Engineer: The target is an ArsR-family DNA-binding transcriptional regulator from the Bacteroidota/Chlorobiota group, possibly just one domain of it. The design is a 65-residue minibinder.

Target sequence: MNKSEKFDEDLRELARYAKVISHPARLAIIKYLANTRSCISGDISDSLPLGRSTVSQHLKELRDAGLIHGEIDGLKINYCLCSGGIEKFMALFSVFFEPVKANGFDCEIK

Starting binder: SKAALKREVRRLFPDGSEEAQDLADQLVDELDEDDDLVFFAMIDPEEARAQLRKIREAKRRARRQ

Predicted starting complex, target first:
Amino acid sequence: MNKSEKFDEDLRELARYAKVISHPARLAIIKYLANTRSCISGDISDSLPLGRSTVSQHLKELRDAGLIHGEIDGLKINYCLCSGGIEKFMALFSVFFEPVKANGFDCEIK
Amino acid sequence: SKAALKREVRRLFPDGSEEAQDLADQLVDELDEDDDLVFFAMIDPEEARAQLRKIREAKRRARRQ
Repeated sequence: MNKSEKFDEDLRELARYAKVISHPARLAIIKYLANTRSCISGDISDSLPLGRSTVSQHLKELRDAGLIHGEIDGLKINYCLCSGGIEKFMALFSVFFEPVKANGFDCEIK
Repeated sequence: SKAALKREVRRLFPDGSEEAQDLADQLVDELDEDDDLVFFAMIDPEEARAQLRKIREAKRRARRQ
């Protein structure tokens, strides 16, 4: 079973999101979609150093996490970022790191 | 080839459901030159299945003219 089952749901969900975006390829796809609003999957593979099949695998991971959505246009698929999913993702990290930022600390080692 | 594409889909999506795999296989058989919808079957099976039904309906109507 998953080793994280013993932790609070907040921590598990945050870790799942972190795992989803831990690949540079997935970050590159998100960045590309943010700058083009939507695009056909072929355009993604043409614009990034990624093969079409590799792009498809990463798109599935992003879609399963709720960060992107695909719509069929004939035989082509248009992908776009899901604002709701992106906002949830951002909120989870923001809430987690707020005490870290707000409390201010440094390591004082001599 | 169609057989090679079916094998590649299984290699790329080893955790895909049997339902999604069967749908992808059917799409490979129905389509000639574009595999984007085939891969999409593994990403969003329900949307891809709806599109397969539309493709098959269009082909049935073309055969009746």

Where is the site?

Analyst: It spans a helical surface of the target, including R52, S56, Q57, K60 and R63, and a strand-and-loop region carrying I72, L75, I77 and Y79. All structures and binding outcomes here are computed, not measured. Each trial is compared with the baseline, the best design so far.

Engineer: Tell me whether the F40->G variant gains or loses affinity for the target.

Analyst: It loses predicted affinity. Binder F40, in helix 3, rests against target G70, I72, I77 and Y79. With glycine, no reliable bound arrangement emerges, probably because this hydrophobic patch loses the ring that covers it.

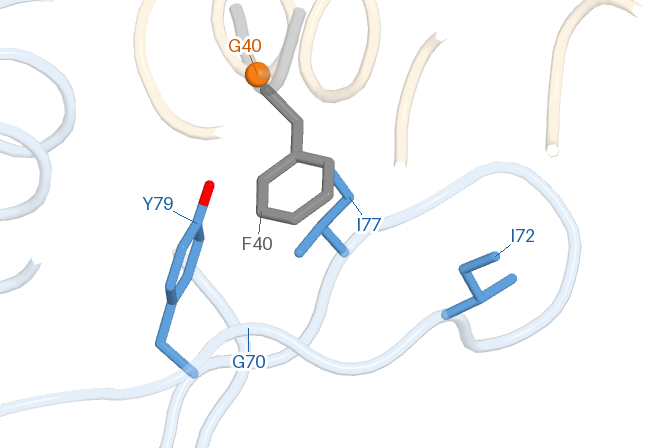
Binder F40->G beside target G70, I72, I77 and Y79, with the old side chain gray, the new residue orange and the target residues blue. Each close-up shows one of several predicted models, with close polar atoms joined by dashes; some don't hold up in repeat predictions, and the text doesn't count them.

Engineer: Might the I43->K variant be expected to bind more poorly?

Analyst: Yes, poorer binding is expected. Binder I43, also in helix 3, lies against target K60 and R63, and the lysine variant cannot be placed with confidence. Isoleucine can meet the nonpolar stems of those side chains, whereas lysine would bring like charges together.

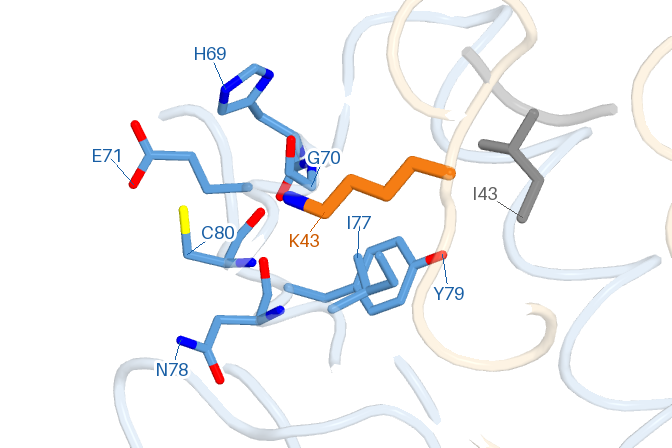
Binder I43->K laid onto the earlier pose, with target residues including G70, I77 and Y79.

Engineer: Assess whether the L12->A variant is likely to gain or lose affinity.

Analyst: It is likely to gain a great deal, and it becomes the baseline. Binder L12, in helix 1, contacts target S53 and Q57, with a backbone hydrogen bond to Q57. Alanine keeps both interactions with Q57, and binder I43 now reaches target S56. The smaller side chain may let the binder settle better against this polar surface.

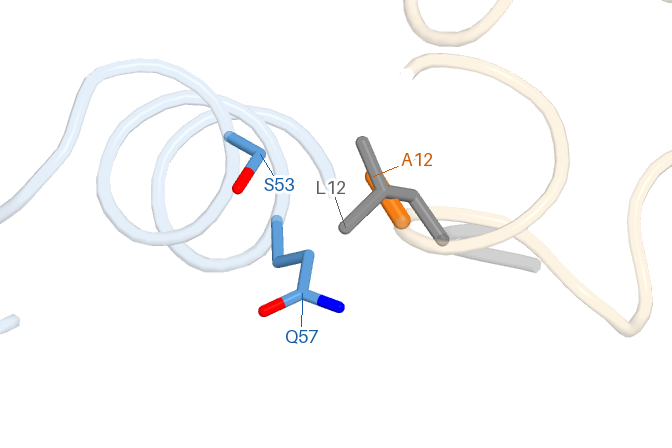
Binder L12->A with target S53 and Q57.

Engineer: Is binding preserved, improved, or reduced following D36->A?

Analyst: Greatly reduced, by prediction. In the starting design, binder D36 in helix 3 hydrogen-bonds to target S41 and pairs with R52, but in this baseline it only grazes S41, G42, L75, K76 and I77. The alanine variant has no dependable placement. Such light contacts do not explain so large a loss.

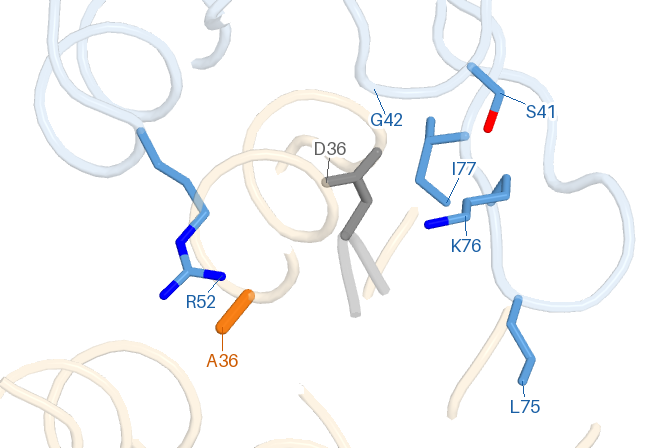
Binder D36->A laid onto the earlier pose, with target S41, G42, R52, L75, K76 and I77.

Engineer: Claim: the L37->V variant and the baseline bind about equally. True or false?

Analyst: False; the variant is predicted to bind worse. Binder L37, in helix 3, leans on target I72, while valine meets L75 instead. Both side chains are hydrophobic, so leucine's extra reach may matter, as may its greater preference for a helix.

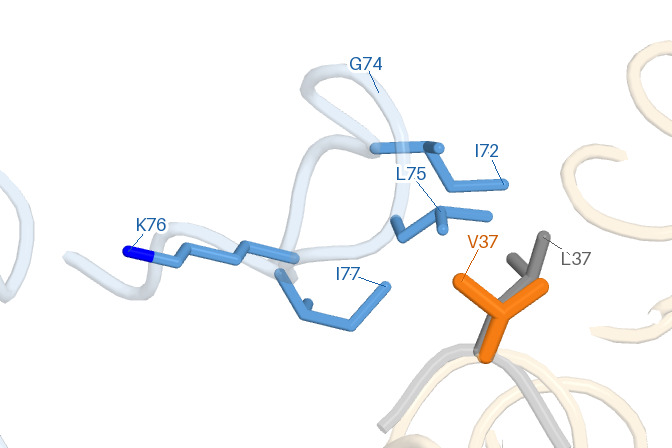
Binder L37->V with target I72, G74, L75, K76 and I77.

Engineer: Tell me whether F13->A gains or loses affinity.

Analyst: It loses heavily in the prediction. Binder F13, in a loop, lies across target S56, Q57 and K60, whereas alanine only brushes Q57. The backbone hydrogen bond to Q57 passes from binder A12 to R11, and binder I43 loses target S56. The ring seems both to supply contact surface and to position its neighbours.

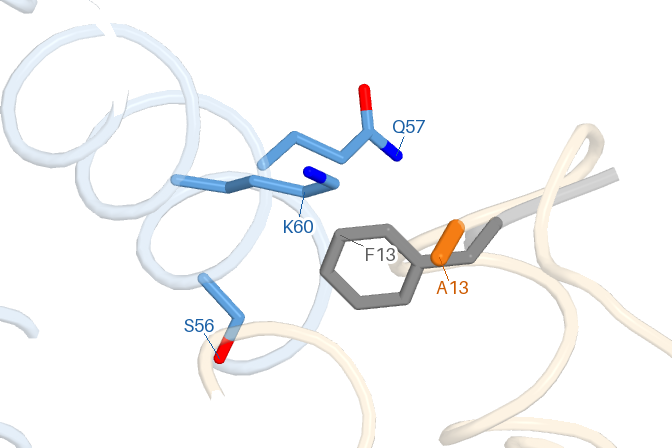
Binder F13->A with target S56, Q57 and K60.

Engineer: Might E8->S be expected to weaken binding?

Analyst: No; predicted binding is similar, and the baseline keeps glutamate. Binder E8, in helix 1, forms a salt bridge with target R52, while serine makes only faint contact with S53. That bridge appears dispensable, perhaps because the attraction barely repays the cost of drawing the charges away from water.

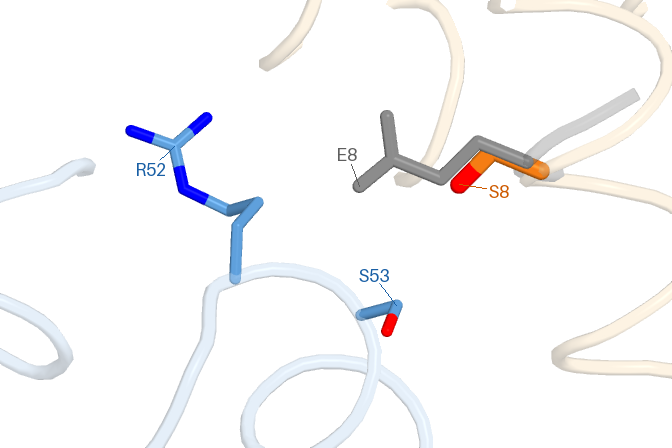
Binder E8->S with target R52 and S53.

Engineer: Assess whether D34->G is likely to gain or lose affinity.

Analyst: A large gain is predicted, so this mutation joins L12->A in the baseline. Binder D34, in the loop before helix 3, contacts target L75 and K76 in the starting design but has no steady partner once A12 is present. Glycine itself hardly meets L75, yet binder E33 and L37 both come to rest against it. Glycine's backbone freedom may let the loop fit around that leucine.

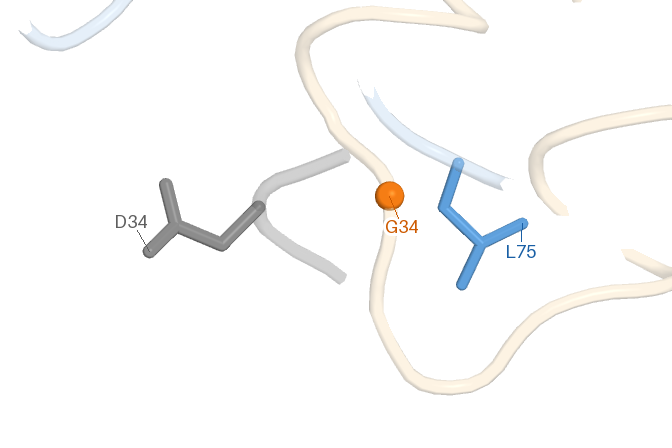
Binder D34->G near target L75, with the old binder laid onto the new pose.

Engineer: Is binding preserved, improved, or reduced following I43->D?

Analyst: Predicted binding is sharply reduced. Binder I43 contacts target S56, K60 and R63, and aspartate yields no convincing complex. A negative charge might seem suited to those basic neighbours, but lysine and aspartate both fare worse, which suggests that nonpolar packing is what counts here.

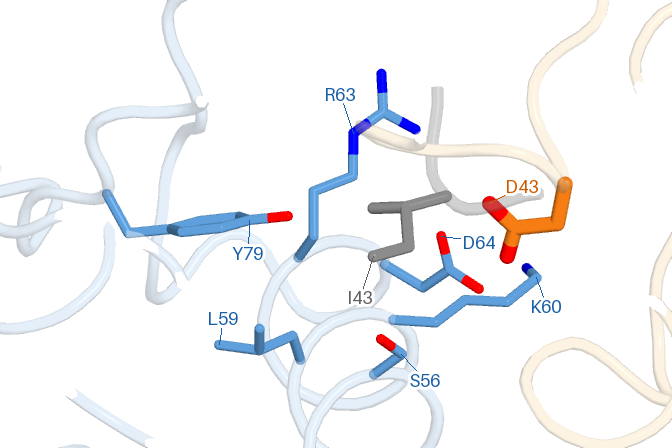
Binder I43->D laid onto the earlier pose, with target residues including S56, K60 and R63.

Engineer: Claim: the L37->K variant binds about as well as the baseline. True or false?

Analyst: False; it is expected to bind far worse. Binder L37 now touches both target I72 and L75, and with lysine the binder's position becomes uncertain. Lysine has the length that valine lacks, but its charge probably suits these hydrophobic partners poorly.

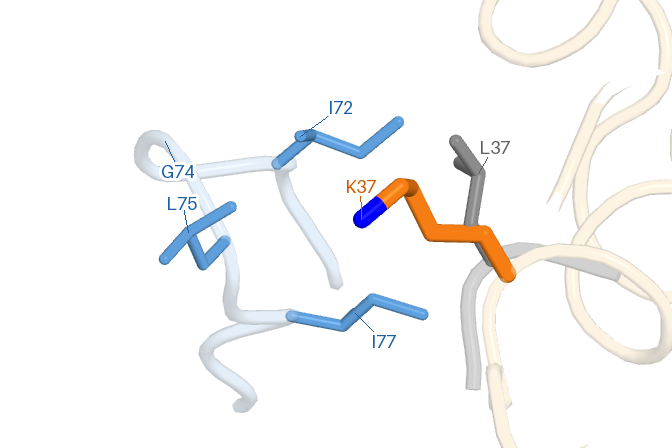
Binder L37->K with target I72, G74, L75 and I77.

Engineer: Tell me whether the I43->R variant gains or loses affinity.

Analyst: It loses much predicted affinity. The packing of binder I43 against target S56, K60 and R63 gives way to no trustworthy arrangement. Arginine adds bulk and positive charge beside basic residues, supporting the inference that this position prefers a compact, uncharged side chain.

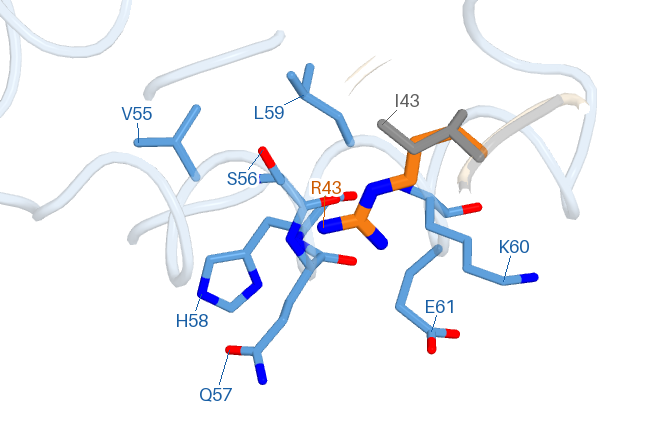
Binder I43->R laid onto the earlier pose, with target residues including S56, L59 and K60.

Engineer: Might the M42->D variant be expected to bind more poorly?

Analyst: Yes, far poorer binding is expected. Binder M42, in helix 3, only skims target K60, yet the aspartate variant cannot be reliably positioned. The contacts do not account for this. Aspartate might destabilize the helix that presents binder F40 and I43.

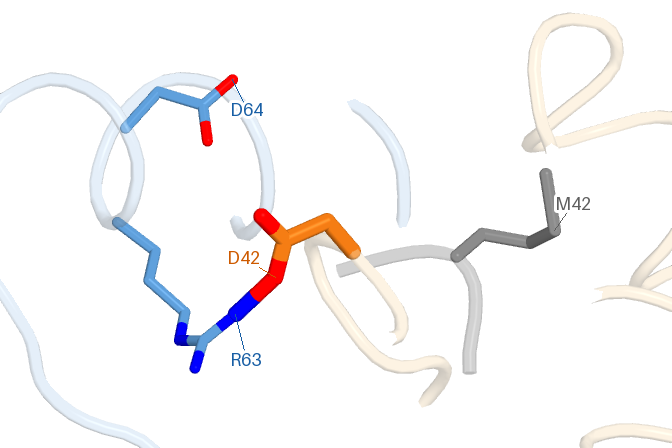
Binder M42->D with target R63 and D64.

Engineer: Assess whether F40->L is likely to gain or lose affinity.

Analyst: It is likely to lose a great deal. Of the target residues under binder F40, leucine keeps I77 but misses G70, I72 and Y79. Binder D36 picks up target K76 and I77, but binder L37 leaves I72, and binder Q51 loses its hydrogen bond to the target G74 backbone. Hydrophobicity alone seems insufficient without the ring's broad shape.

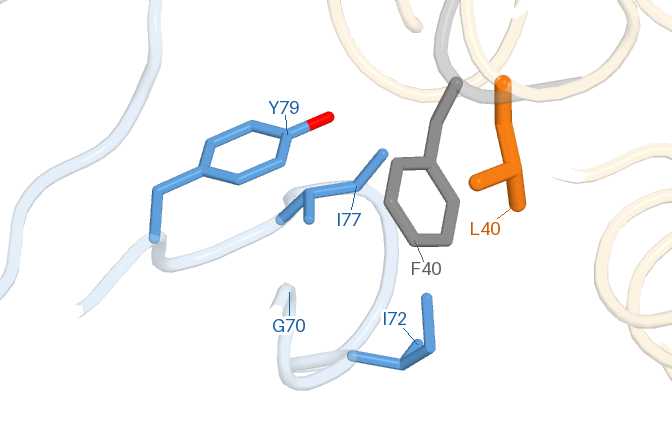
Binder F40->L with target G70, I72, I77 and Y79.

Engineer: Is binding preserved, improved, or reduced following E8->Y?

Analyst: Strongly reduced, as modelled. Binder E8 pairs with target R52, whereas tyrosine sits against S53 and the binder shifts. Packing is lost between binder E33 and target L75, binder D35 and target R52, and binder L37 and target I72. Since serine is tolerated in an earlier baseline, tyrosine's bulk is a likelier cause than the missing salt bridge.

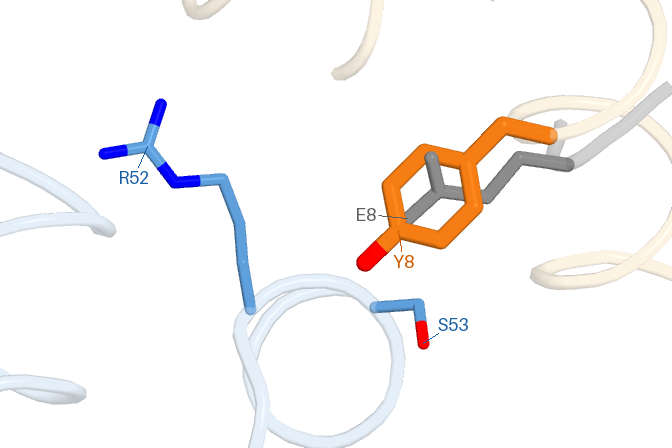
Binder E8->Y with target R52 and S53.

Engineer: Claim: D36->A, made on the baseline that now carries G34, leaves binding about equal. True or false?

Analyst: False; predicted binding is again far worse. Binder D36 has only glancing contact with target I40, S41, G42, L75 and I77, and alanine again leaves the complex poorly defined. Aspartate may stabilize the start of helix 3 or complement nearby positive charge, but the contacts establish neither.

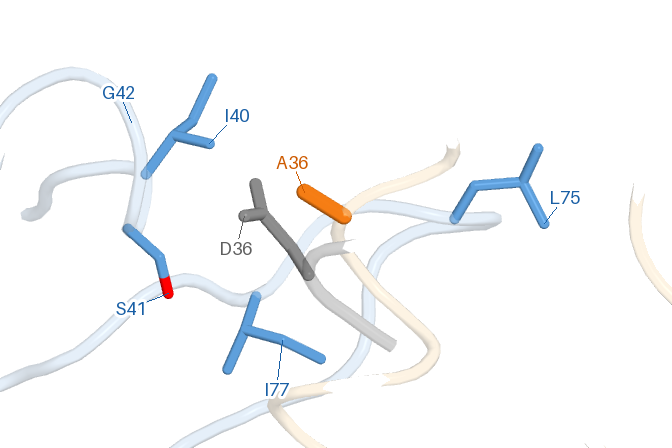
Binder D36->A laid onto the earlier pose, with target I40, S41, G42, L75 and I77.

Engineer: Tell me whether D44->N gains or loses affinity.

Analyst: Neither; predicted affinity is about unchanged, and the baseline stays. Binder D44, in the loop after helix 3, lies against target R63 and forms a salt bridge with it. Asparagine keeps the packing without the bridge, while binder E33 loses target L75. The charge at position 44 appears to add little.

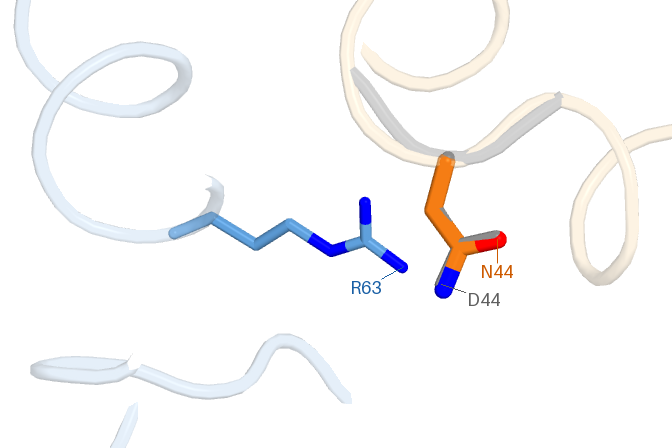
Binder D44->N with target R63.

Engineer: Which design is best overall?

Analyst: The one carrying L12->A/D34->G, which has a confidently modelled interface and is predicted to bind far better than the start.

Its sequence: SKAALKREVRRAFPDGSEEAQDLADQLVDELDEGDDLVFFAMIDPEEARAQLRKIREAKRRARRQ

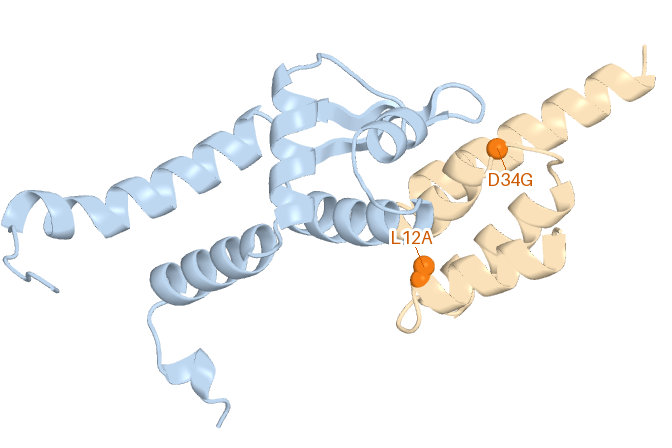
The whole final complex, with the target pale blue, the binder pale orange and the changes at binder positions 12 and 34 as orange spheres.

Engineer: What does this target want from a binder?

Analyst: The predictions favor a hydrophobic face on binder helix 3. That means an aromatic F40 over target G70, I72, I77 and Y79, leucine at 37 reaching target I72 and L75, and isoleucine at 43 against target S56, K60 and R63. Binder F13 adds a ring across target S56, Q57 and K60. They also favor small residues at two binder positions, alanine at 12 and glycine at 34, and keeping D36 and M42 despite their light contacts.

The salt bridges from binder E8 and D44 each look optional, with serine and asparagine tolerated respectively. The predictions disfavor charge at binder positions 37 and 43, even where the target offers the opposite charge, as well as aspartate at 42, smaller side chains at 13, 37 or 40, and a bulky ring at 8.